# Antibody swaps against primosomal replication protein N

The target is primosomal replication protein N from Robbsia andropogonis: MNRLQLDGTVLERGTLRYTPAGVPVLDLKLHCVSEVEEAGFSRRVEVVVPARVAGGLTDALQRLALDRSMRFAGFLAPLKQQSRTLIFHITDLQDIV

The starting antibody Fv, numbered sequentially along each chain: VH: EVQLVESGGGVVQPGRSLRLSCAASGFGFSRLDMHWVRQAPGKGLEWVAVITRDGSKKYYADSVKGRFTISRDNSKSTLYLQMNNLRAEDTAVYYCARKMLINSDYNGDYRVALDYWGQGTLVTVSS VL: QSVLTQPPSVSAAPGQKVTISCSGSSSNIGSKGVSWYQQLPGTAPKLLIYDNDDRSSGIPDRFSGSKSGTSATLGITGLQTGDEADYYCGTAYGSGYGAVFGGGTKLTVL

All structures and effects on binding here are a model's predictions, and none has been measured.

## The heavy-chain loops

What does heavy G28->P do in CDR-H1?

Prediction: The swap is deleterious. Heavy G28 makes a backbone-to-backbone hydrogen bond with target L11, and with proline the antibody cannot be placed reliably. Proline lacks an amide hydrogen and restricts the backbone, either of which could upset that pairing. The starting design remains the parent sequence.

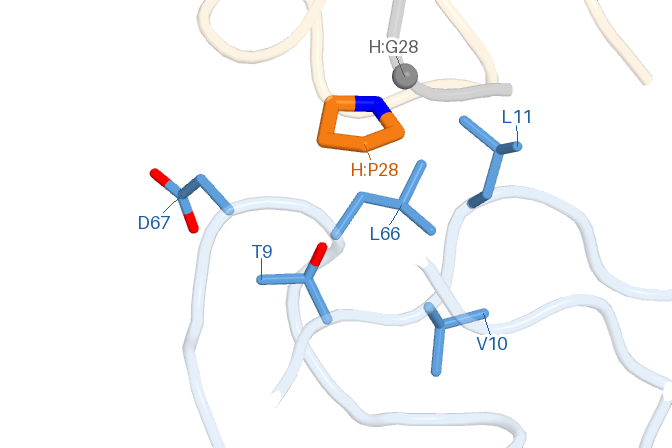
Heavy G28->P near target V10, L11 and L66, with the old side chain in gray, the new in orange and target residues in blue. The close-ups each come from a single predicted structure, whose polar contacts are dashed; the text goes by what most predictions agree on, which may be fewer bonds.

How does a design with heavy L32->H and R53->I fare?

Prediction: Binding is strongly impaired, so the parent sequence stays. Heavy L32 rests against target L11, while heavy R53, in CDR-H2, forms a salt bridge with target E46 close to target R44. The new pose is uncertain, but isoleucine cannot keep that bridge and histidine is a more polar partner for leucine. Either may contribute.

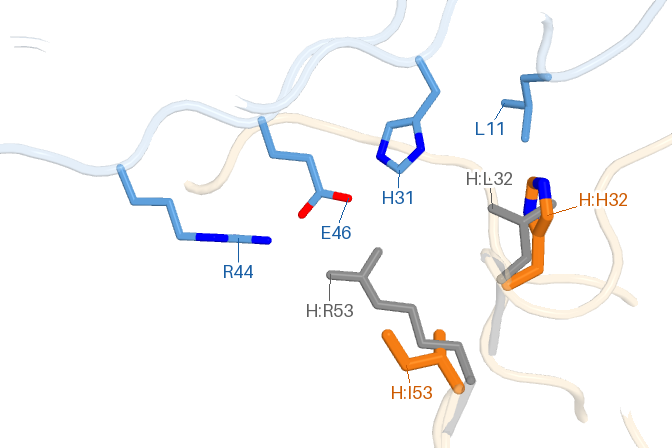
Heavy R53->I and L32->H, laid onto the parent's pose, with target L11, R44 and E46.

What if heavy F27->I, L101->D and S104->L come together?

Prediction: The combination is highly deleterious and is dropped. Heavy F27 only grazes the target. In CDR-H3, heavy L101 lies against target H31, E46 and V48, and heavy S104 pairs its backbone with target E46. No dependable pose emerges. An aspartate beside that glutamate and valine is a plausible problem, though its effect is not isolated.

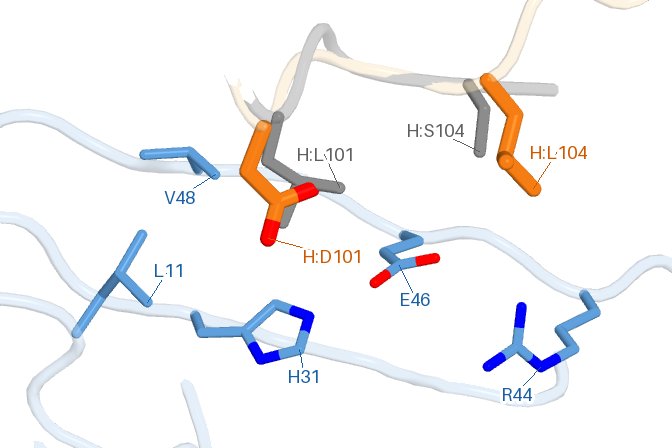
Heavy L101->D and S104->L, laid onto the parent's pose, with target H31, E46 and V48.

What follows from heavy R98->L, at the base of CDR-H3?

Prediction: This swap alone severely impairs binding and is discarded. Heavy R98 forms a salt bridge with target E12, despite the like charge of target K29 nearby. With leucine the model finds no convincing arrangement, suggesting that the bridge is an anchor.

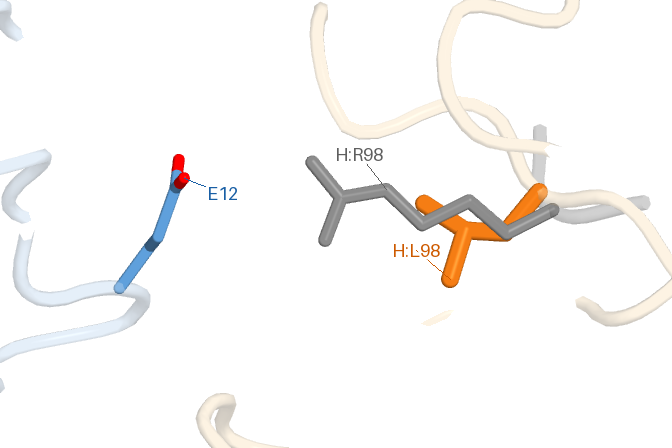
Heavy R98->L beside target E12.

How do heavy G28->S and D109->Y affect the design?

Prediction: They impair binding and are not kept. Heavy G28 has its backbone bond to target L11, whereas heavy D109, in CDR-H3, has no stable contact. Serine could in principle keep that bond, and with the new pose unresolved, the contacts do not explain the loss.

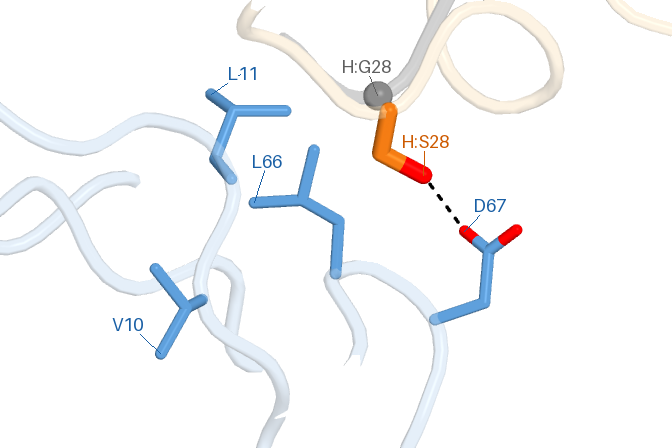
Heavy G28->S near target V10, L11 and L66.

What is the effect of heavy F27->Y, R31->Y and N103->I?

Prediction: The effect is strongly deleterious, leaving the parent sequence in place. Heavy F27 contributes little contact, but heavy R31 hydrogen-bonds to target T9 and the backbones of target V10 and L66. Heavy N103 lies against target V47 and bonds to the backbone of target V48. Tyrosine and isoleucine probably cannot reproduce these bonds, although the pose is too uncertain to tell.

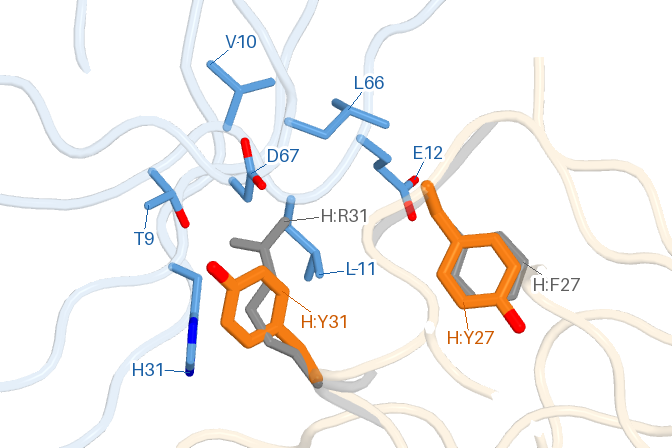
Heavy R31->Y and F27->Y with target T9, V10, L11, E12 and L66.

## Around target L11 and E12

Does heavy Y116->N, at the end of CDR-H3, make a difference?

Prediction: The swap is neutral and is not adopted. The tyrosine only brushes target E12, and asparagine makes no lasting contact, so there seems little to lose.

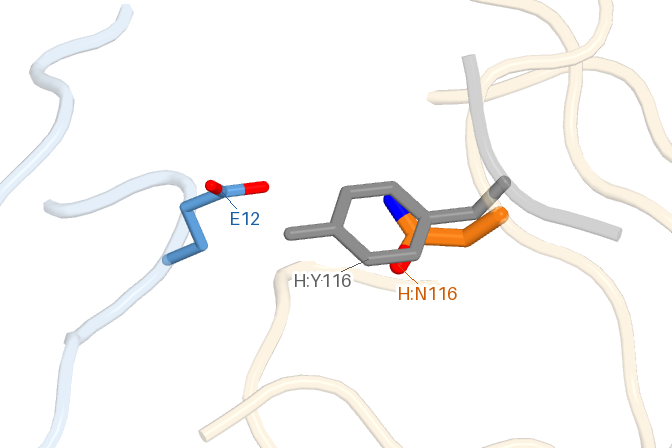
Heavy Y116->N near target E12.

What about heavy F27->W with Y106->F?

Prediction: The pair is deleterious and is set aside. Heavy F27 skims target L11, E12 and L66, and heavy Y106, in CDR-H3, leans on target R43. The new design has no trustworthy pose. Tryptophan's bulk or the missing tyrosine hydroxyl could be responsible.

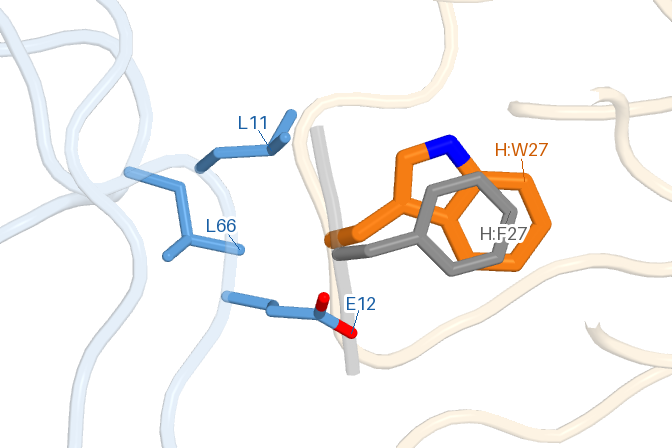
Heavy F27->W with target L11, E12 and L66.

How does heavy F27->Y fare alongside L32->I?

Prediction: Binding is essentially unchanged, and the parent sequence stands. Heavy Y27 settles against target E12, and heavy I32 meets target L11 as leucine did, while heavy L101 loses touch with target E46. Both conservative swaps appear tolerated, which points toward heavy R31->Y or N103->I in the earlier design containing heavy Y27.

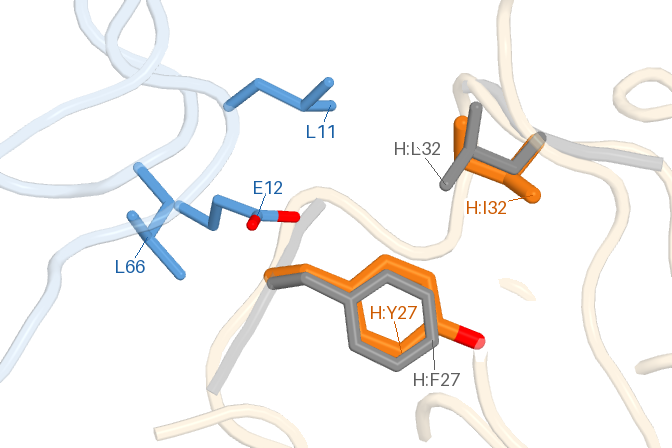
Heavy F27->Y and L32->I with target L11, E12 and L66.

## CDR-H1 and CDR-L2

What happens with heavy G28->Q, heavy R31->L and light D54->W?

Prediction: Together they are beneficial, and this design becomes the parent sequence. Heavy Q28 keeps the backbone bond to target L11 and takes over the bonds heavy R31 made to target T9, V10 and L66. Heavy L31 retains the packing against target L11 and H31.

In CDR-L2, light W54 lies against target R84, where aspartate had no steady partner. Salt bridges also appear from light D53 to target R84 and from light D61 to target K80. These gains seem to outweigh the lost contacts of heavy L32 with target L11, heavy L101 with target H31 and heavy S104 with target E46. No single swap can be credited from this design.

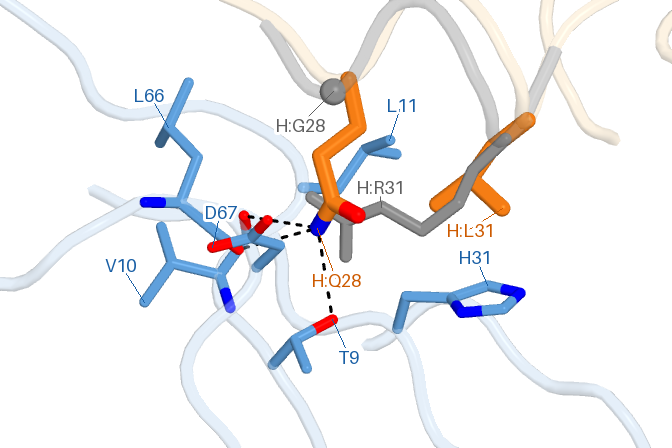
Heavy G28->Q and R31->L with target T9, V10, L11, H31 and L66.

What do heavy G26->Y and light S56->D bring?

Prediction: They improve binding, and both enter the parent sequence. Heavy Y26, like the glycine before it, only grazes target E12 and L66. Light D56 comes just within reach of target K29, where serine had no regular contact. Charge attraction may help, but such faint contacts do not explain the gain well.

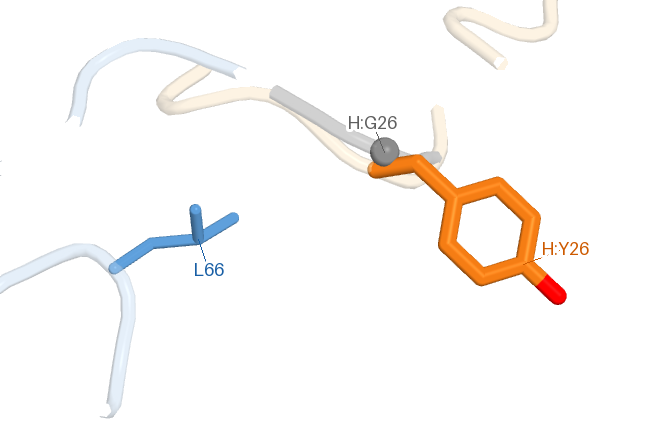
Heavy G26->Y near target L66.

## CDR-H3 and the neighboring heavy loops

How does heavy L101->F change the design?

Prediction: The swap is beneficial and is carried forward. Leucine touches target E46 and V48, and phenylalanine adds target V47, so the larger ring probably covers this strand more fully. Heavy L32 regains target L11, although heavy D115 now sits near the like charge of target E12.

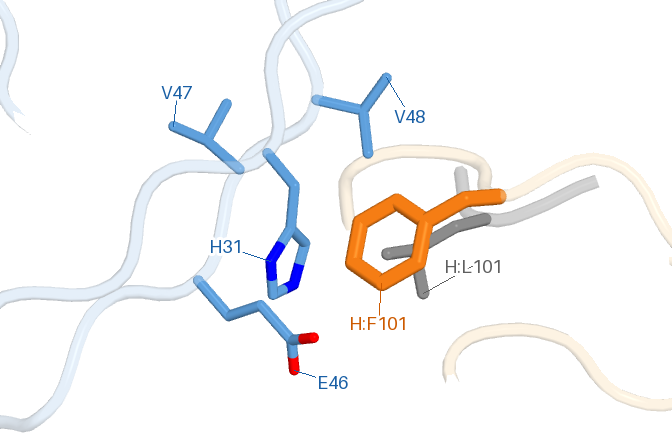
Heavy L101->F with target H31, E46, V47 and V48.

What results from heavy Y26->H with L32->H?

Prediction: Binding is impaired, so neither swap is kept. Heavy H26 skims the same residues as tyrosine, and heavy H32 still meets target L11, but heavy F101 loses target V47. Both designs containing heavy H32 fare worse, hinting that target L11 prefers a nonpolar neighbor, though neither tests that swap alone.

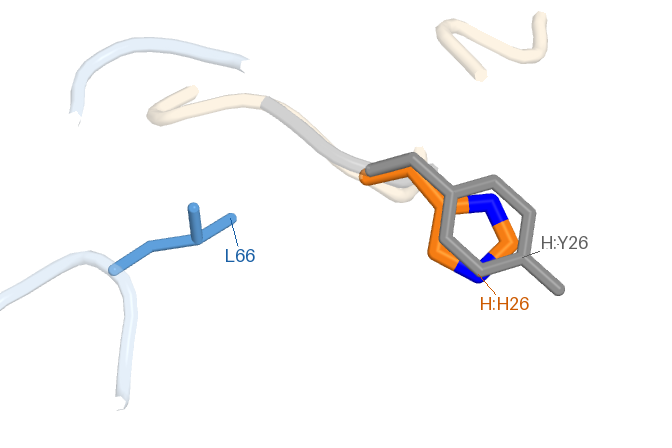
Heavy Y26->H near target L66.

What does the reversal heavy Q28->G do?

Prediction: It is deleterious, and glutamine stays. Glycine preserves the backbone bond to target L11 but gives up the bonds to target T9, V10 and L66 and the packing against target L11, L66 and D67. This isolates the value of the glutamine side chain in a design that no longer has heavy R31.

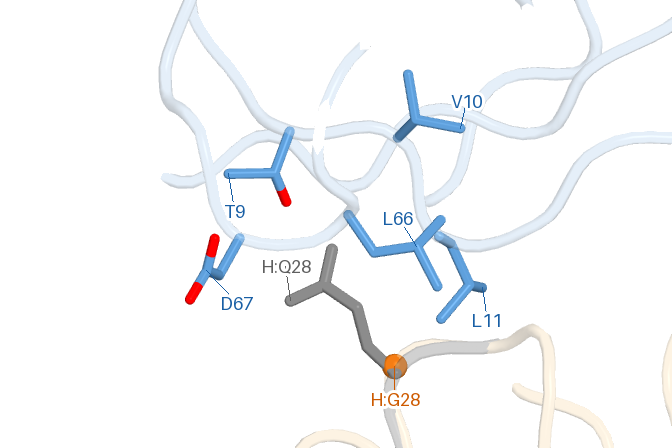
Heavy Q28->G with target T9, V10, L11, L66 and D67.

How do heavy Q28->R, R53->Q and D115->S fare together?

Prediction: They greatly impair binding and are rejected. Heavy R28 still bonds to target T9 and L11 but misses the backbones of target V10 and L66. Heavy Q53 loses the salt bridge to target E46, and heavy L32 slips off target L11. Heavy S115 removes a like charge near target E12, and heavy Y116 gains a hydrogen bond there, but this apparently cannot compensate.

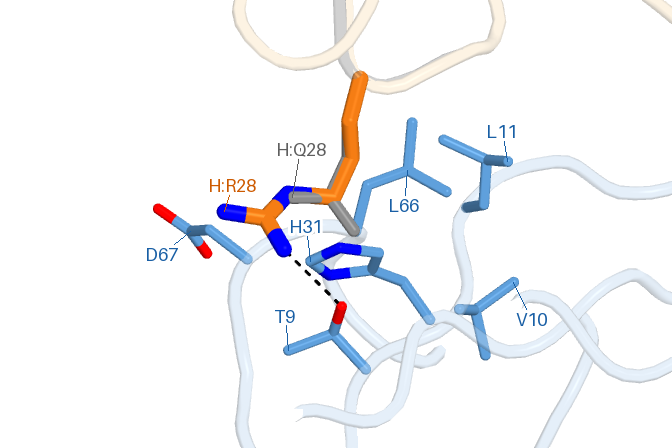
Heavy Q28->R with target T9, V10, L11 and L66.

## What the target wants

The best design carries heavy G26->Y, G28->Q, R31->L and L101->F with light D54->W and S56->D. It has a confidently modelled interface and is predicted to bind far better than the start.

Its sequence: VH: EVQLVESGGGVVQPGRSLRLSCAASYFQFSLLDMHWVRQAPGKGLEWVAVITRDGSKKYYADSVKGRFTISRDNSKSTLYLQMNNLRAEDTAVYYCARKMFINSDYNGDYRVALDYWGQGTLVTVSS VL: QSVLTQPPSVSAAPGQKVTISCSGSSSNIGSKGVSWYQQLPGTAPKLLIYDNDWRDSGIPDRFSGSKSGTSATLGITGLQTGDEADYYCGTAYGSGYGAVFGGGTKLTVL

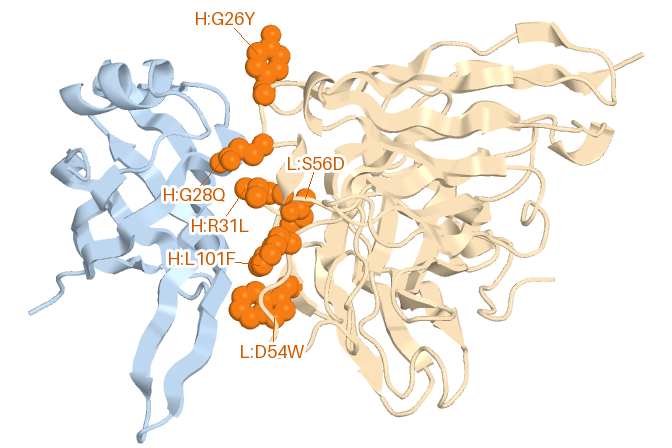
The final complex, with the target in pale blue, the antibody in pale orange and side chains that differ from the start as orange spheres.

The predictions favor a binder that pairs its backbone with target L11 and hydrogen-bonds to target T9 and the backbones of V10 and L66. Glutamine at heavy 28 does all of this, with nonpolar side chains at heavy 31 and 32 covering target L11. Target E12 calls for the positive charge of heavy R98, and the strand at target E46 to V48 favors phenylalanine over leucine at heavy 101.

With less direct evidence, the predictions also support heavy R53 opposite target E46, heavy N103 at the backbone of target V48, light W54 against target R84, and acidic light 53 and 61 facing target R84 and K80.

They argue against proline at heavy 28, glycine there once heavy R31 is gone, and leucine at heavy 98. Aspartate at heavy 101, histidine at heavy 32 and removal of heavy R53 also look unfavorable, although each appears only alongside other swaps.